Side-chain swaps in a minibinder against YedF

An isoleucine on a strand of the target is our landmark, because two helices of the starting binder met over it. The target was YedF, a sulfurtransferase-like selenium metabolism protein from Chloroflexota, and the binder was a helical design of 92 residues. All the structures and binding effects here were predicted by computer, and none was measured at the bench.

The target sequence: MKNTAILLTRFGMGQTDNQELSTKLVQKYFSLLLEGGELPPVICFYTDGVKLVTNGSPILEQLKQMEARGVRLIVCSTCLDAMGLANQLQAGIVGGMPDIIEAQVRAEKVITL

The starting binder: SLLELLKKIRERLRKEPPNEKMVEEFLEEVEKVVDEQPEEAREILEQIRSAIRSIVGSFRDEDADSPQAKRRHKHNIRMLKKKIKRLEKLLA

Modelled complex:
């Protein structure tokens, strides 16, 4: 995933009303990425995706490990404010839309989960 | 050296509350050395650069004095300190 930006826009993975499935899939996806060792240089979080870097996230430990290994985690400031989650943030750097655009423009692939 | 720069940044953050001029100076110093580093150190230093850049931006926001902006700012300062400490340990 050397030149890939991952976008997380949901509290989970995939468009579904089945939250349990969505959560299970995102846990599996990130566990396998860590096991495989080929990590994206950047992950961007906006809308409900910002919940994935707050208290109680199903992938918080995986994200912390990825950040420790050099992965940029960009967390949308507008989204954190709208949801009142800024005081619950446990990983990543709060950034603005310019930071997210820069990450997308520099990437060869952009993947939305 | 990179380790001397990191210790300087950490000490200034310990002694003084951050302000826009201080963090702009940090950004300039980091920019001078980021491309000279081996890949593992460079990856963490790029995260430090990104954190400093976001902190500079937060001082320039129109809502910079809002409680929400202060919480985001406090988080980014804490993460900057954590990343600096991690890189210092890597270089030790």
């Amino acid at each position: 995933m050397k030149n890939t930006a991952i976008l997380l826009t949901r509290f989970g993975m995939g468009q579904t009303d089945n939250q349990e499935l969505s959560t299970k899939l995102v846990q599996k996806y990130f566990s396998l990425l860590l096991e495989g060792g080929e990590l994206p240089p950047v992950i961007c979080f906006y809308t409900d995706g910002v919940k994935l870097v707050t208290n109680g996230s199903p992938i918080l430990e995986q994200l912390k490990q990825m950040e420790a290994r050099g992965v940029r985690l960009i967390v949308c400031s507008t989204c954190l404010d709208a949801m009142g989650l800024a005081n619950q943030l446990q990983a990543g750097i709060v950034g603005g839309m310019p930071d997210i655009i820069e990450a997308q423009v520099r990437a060869e692939k952009v993947i939305t989960l | 050296s990179l380790l001397e720069l990191l210790k300087k940044i950490r000490e200034r953050l310990r002694k003084e509350p951050p302000n826009e001029k201080m963090v702009e100076e940090f950004l300039e110093e980091v920019e001078k050395v980021v491309d000279e580093q081996p890949e593992e150190a460079r990856e963490i230093l790029e995260q430090i650069r990104s954190a400093i850049r976001s902190i500079v931006g937060s001082f320039r926001d129109e809502d910079a004095d809002s409680p929400q902006a202060k919480r985001r700012h406090k988080h980014n300062i804490r993460m900057l300190k954590k990343k600096i400490k991690r890189l210092e340990k890597l270089l030790a």

That isoleucine was the target's I93, touched by A51 from the binder's third helix and by M79 and K83 from its fourth. Each round altered the best design so far, which I'll call the incumbent, and a swap was carried forward only if its variant ranked better.

Round 1. N76Q, in the binder's fourth helix, ranked far worse. The asparagine had rested against target V94 and hydrogen-bonded to its backbone, whereas the glutamine variant could not be placed reliably. Glutamine carries the same amide one carbon farther out, so reach probably mattered here.

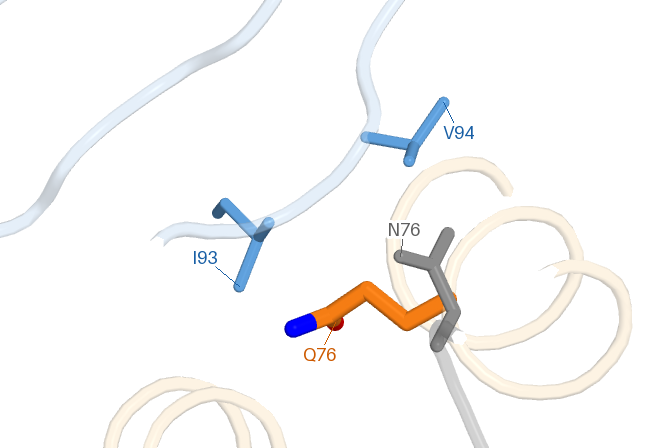
N76Q beside target I93 and V94, with the old side chain gray, the new one orange and target residues blue, as in all the close-ups. These views use one predicted model apiece and draw its polar contacts as dashes; the text follows the consensus of the predictions, so the two can differ.

Round 2. Q68K and K83L together left predicted binding about unchanged. Lysine 68 kept the glutamine's contact with target D81 and added a hydrogen bond to its backbone. Leucine 83 gave up a salt bridge to target E67 and only grazed I93, while binder Q47 lost its bond to the backbone of target G70. These changes may have cancelled, or each may have mattered little.

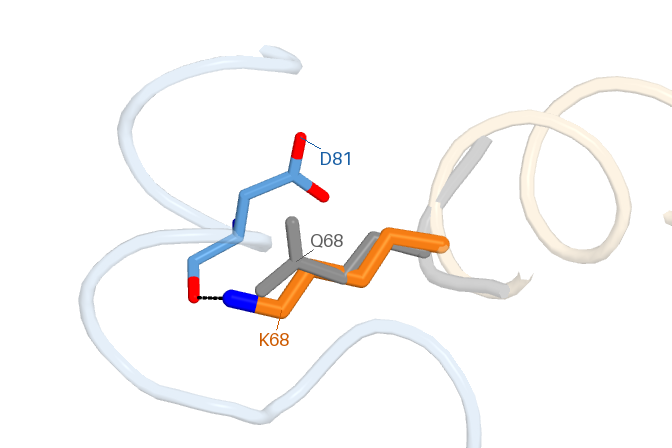
Q68K beside target D81.

Round 3. With A51L, in the third helix, the design came out far behind in the prediction. Alanine had sat against target I93, and leucine left no dependable model of the complex. Presumably a space that suited a methyl group could not take three more carbons.

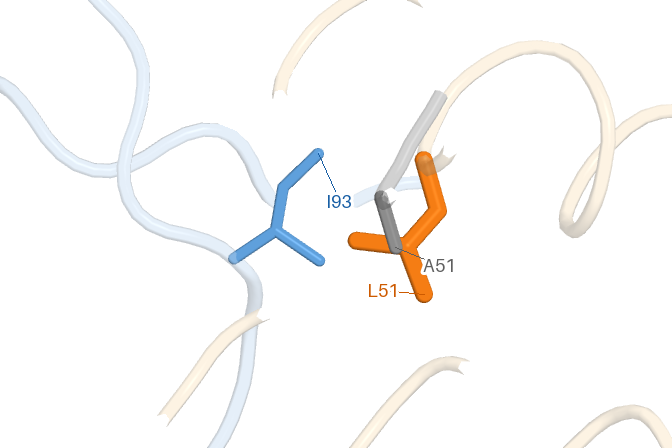
A51L beside target I93.

Round 4. H75K was far inferior by the score. This fourth-helix histidine had leaned on target L89 and hydrogen-bonded to the backbone of G92. With lysine, the binder's placement became uncertain, which suggests that a flexible chain was a poor substitute for a compact ring doing both jobs.

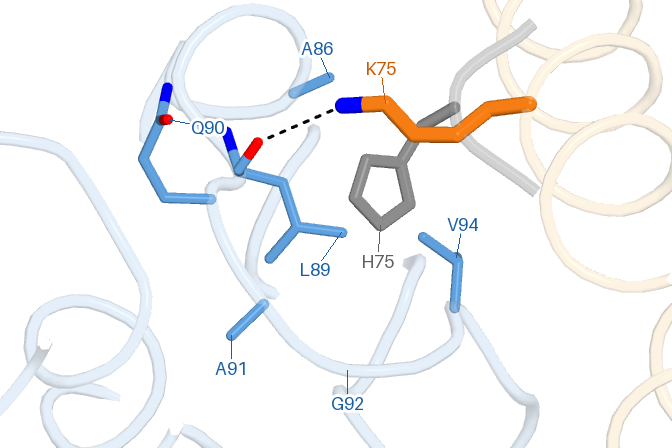
H75K among target A86, L89, Q90, A91, G92 and V94.

Round 5. R78K ranked about level with the incumbent. Arginine had only brushed target L89, and lysine made no lasting contact. With the charge preserved, there was apparently little to lose.

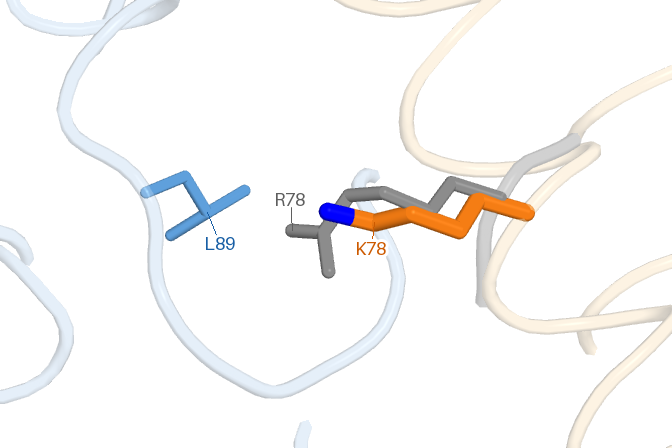
R78K near target L89.

Round 6. After R86I, late in the fourth helix, predicted binding was essentially unchanged. Arginine had touched target A68 and hydrogen-bonded to its backbone, while isoleucine found no regular partner. That bond therefore looked dispensable.

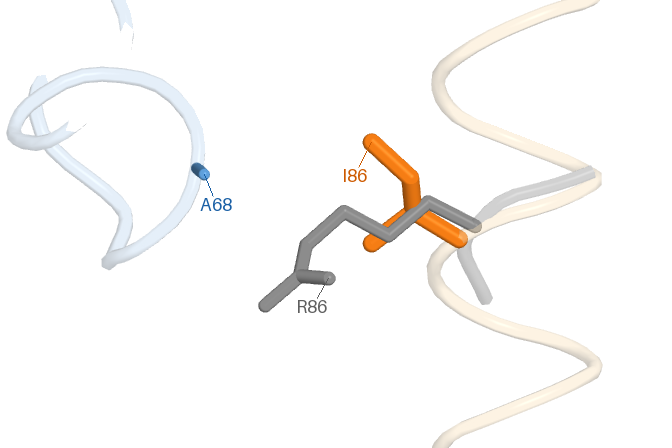
R86I near target A68.

Round 7. The binder swap R72A came out roughly even. Alanine kept the contact with target V94 but lost those with S77 and D81, including the salt bridge to D81. Meanwhile binder Q68 gained contact with target G84 and hydrogen bonds to the backbone of L85 and A86, and binder D63 was no longer near the like charge of target D81. Those changes may have paid for the missing bridge.

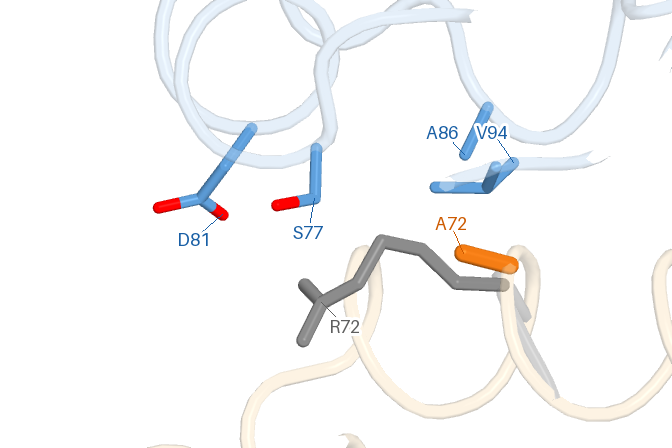
Binder R72A with target S77, D81, A86 and V94.

Round 8. One position earlier, R71A ranked better and became the incumbent. Arginine had lain against target N87, whereas alanine settled against A86. A small, helix-favoring side chain may have fitted this helical stretch of the target more comfortably, though the contacts alone did not settle why.

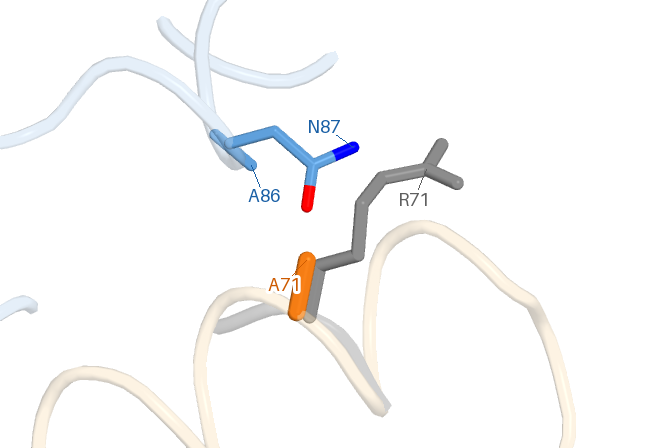
R71A beside target A86 and N87.

Round 9. M79L sharply reduced predicted binding. In the incumbent, methionine lay across target A91 and I93, but leucine gave no trustworthy arrangement. Both are hydrophobic, so the likely issue was shape: methionine is longer, unbranched and more pliable.

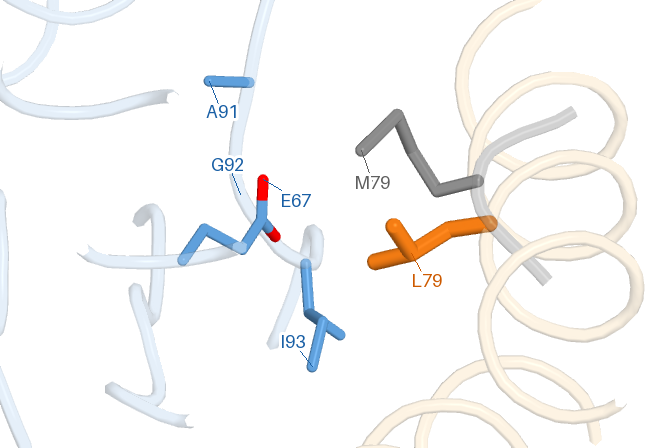
M79L with target E67, A91, G92 and I93.

Round 10. Pairing E43D with K83N made no real difference to the ranking. Glutamate 43 had skimmed target R69 and G70, and aspartate skimmed only G70. Asparagine 83 lost the salt bridge to target E67 and most of the contact with I93. Also gone were binder S50's hydrogen bond to target R72, binder M79's contact with I93, and the close approach of binder D63 to target D81. Once again, a variant had done without the E67 bridge at no net cost.

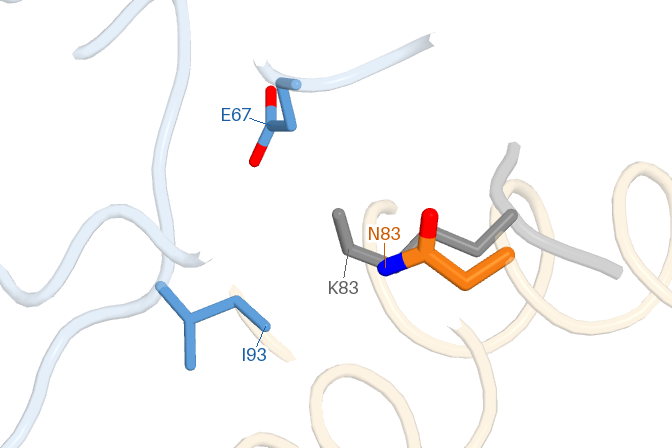
K83N beside target E67 and I93.

Round 11. E43R came out ahead in the prediction and joined R71A in the incumbent. Where glutamate had hardly reached target R69 and G70, arginine rested against G70, although binder S50 lost its hydrogen bond to target R72. Extra length may explain the gain, as may a positive charge in the neighborhood of target E67, but no new salt bridge appeared.

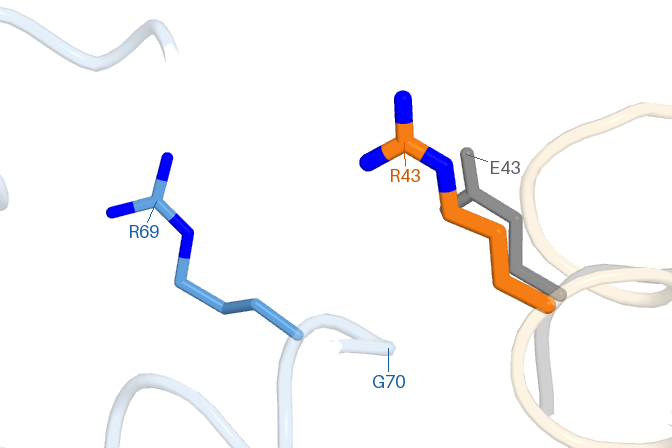
E43R beside target R69 and G70.

Round 12. With S50D and R72A in the binder, predicted binding was greatly improved, and both were carried forward. Serine 50 had made only glancing contact with the target's R72 and I93. Aspartate formed a salt bridge with that arginine and pressed against I93. Alanine 72 again kept target V94 while giving up S77 and the D81 bridge, and binder Q68 again picked up target G84 and the backbone of L85 and A86. Because R72A alone had been neutral on an earlier incumbent, the aspartate was the likelier source of the gain, but it was never tested separately.

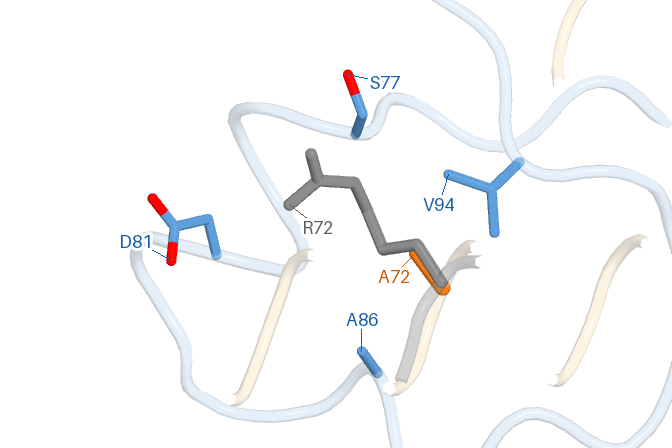
Binder R72A among target S77, D81, A86 and V94.

Round 13. The variant with R53N and N76E ranked far worse. Binder R53 had formed a salt bridge with target E102, and N76 had bonded to the backbone of target V94. With both replaced, no convincing complex emerged. Asparagine cannot form that bridge, and charged glutamate cannot donate a hydrogen bond, so either swap could have been responsible.

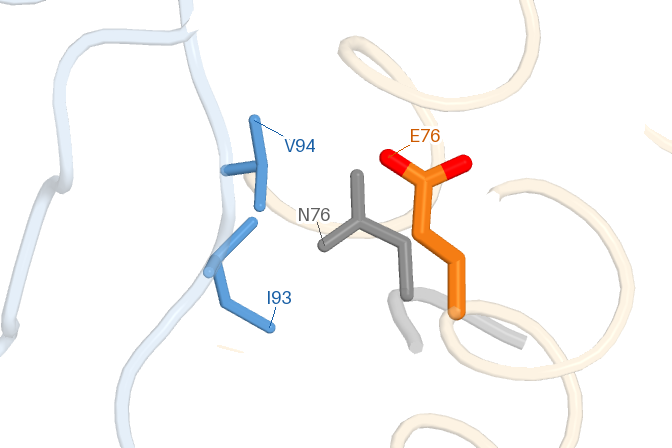
N76E near target I93 and V94, with the variant laid onto the earlier design's pose.

Round 14. A51I fell far behind in the prediction. Like alanine, isoleucine touched target I93, but its neighbors rearranged. Binder R43 lost target G70, binder D50 lost I93, and binder Q47 lost its bond to the backbone of target E67. New contacts from binder D50, S54 and Q68 to target R72, D99 and A86, respectively, did not make up the difference. As with leucine, added bulk seems to have disturbed how the helix sat.

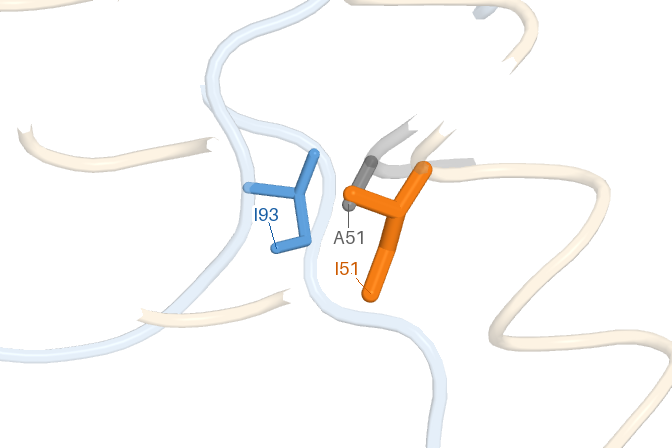
A51I beside target I93.

Round 15. By the score, N76Y was far inferior. In place of the asparagine's close, hydrogen-bonded fit to target V94, there was no reliable docking at all. The ring was probably too large, in keeping with the poor showing of the other long side chains here.

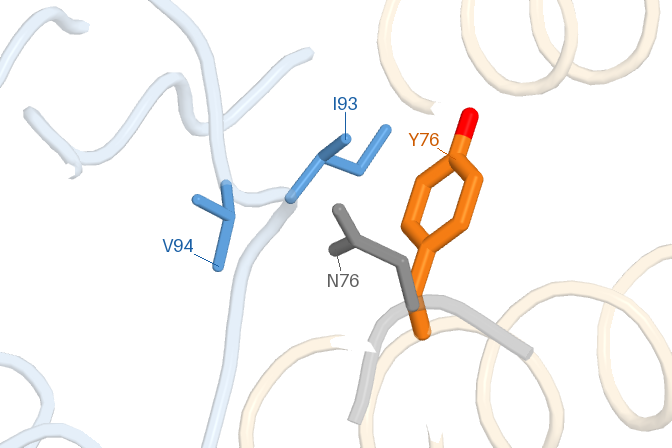
N76Y beside target I93 and V94.

Round 16. Q47M with R86L greatly reduced predicted binding. Methionine 47 still touched target G70 and R72, but could not reproduce the glutamine's hydrogen bonds to the backbone of E67, G70 and V71. Leucine 86 touched target A68 without the arginine's hydrogen bond, and binder D50 lost contact with target I93. Since position 86 had tolerated isoleucine, Q47M was the stronger suspect, though this pair could not prove it.

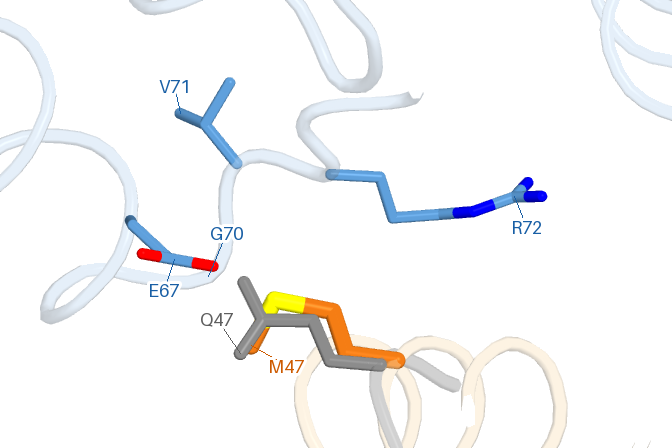
Q47M among target E67, G70, V71 and R72.

Round 17. R53M and A72V together ranked far worse. Methionine 53 lost the salt bridge to target E102 and found nothing steady in its place, while valine 72 touched target V94 as alanine had. Binder Q68 also lost its bond to the backbone of target L85, and binder R86 no longer rested on target A68. The missing charge, the branched valine or both may have been to blame.

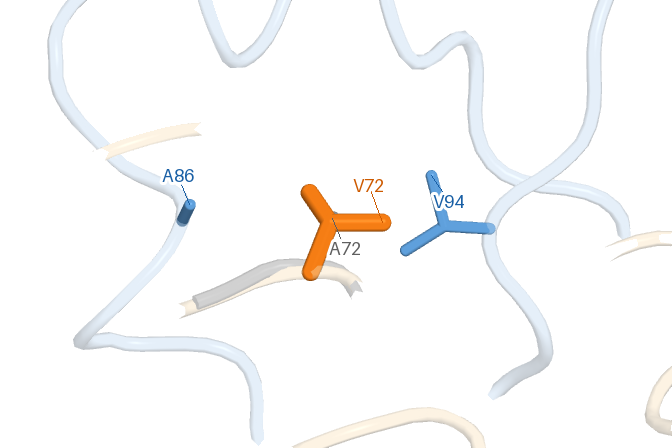
A72V beside target A86 and V94.

Round 18. E46F left predicted binding about where it was, and the incumbent stood. Glutamate had scarcely met target R72, whereas phenylalanine lay against it. Aromatic rings often pair well with arginine, but this added contact brought no clear benefit.

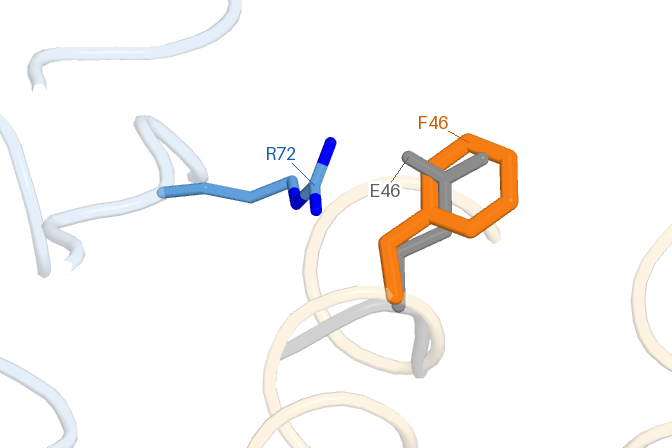
E46F beside target R72.

The best design overall was therefore the one from round 12, carrying E43R, S50D, R71A and R72A. It ranked far better than the start, and its interface was predicted with confidence.

Its sequence: SLLELLKKIRERLRKEPPNEKMVEEFLEEVEKVVDEQPEEARRILEQIRDAIRSIVGSFRDEDADSPQAKAAHKHNIRMLKKKIKRLEKLLA

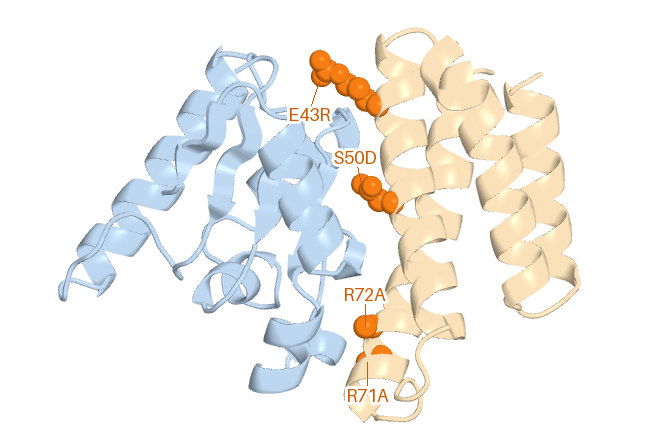
The whole final complex, with the target pale blue, the binder pale orange and the side chains that differ from the start as orange spheres.

So what did this target want from a binder? The predictions favored a close fit around target G92, I93 and V94. On the binder, that meant a small alanine at 51, a pliable methionine at 79, and histidine at 75 and asparagine at 76 to hydrogen-bond with the target's backbone.

Around that core, they favored arginine at binder position 43 and alanine at 71. On the less direct evidence of paired swaps, they also favored glutamine at 47 for backbone bonds, aspartate at 50 facing target R72, and arginine at 53 facing target E102, with alanine sufficient at binder position 72. Binder positions 46, 68, 78, 83 and 86 each tolerated some change. The things to avoid, by these predictions, were extra bulk at 51, a longer side chain at 76, and even seemingly mild replacements at 75 and 79.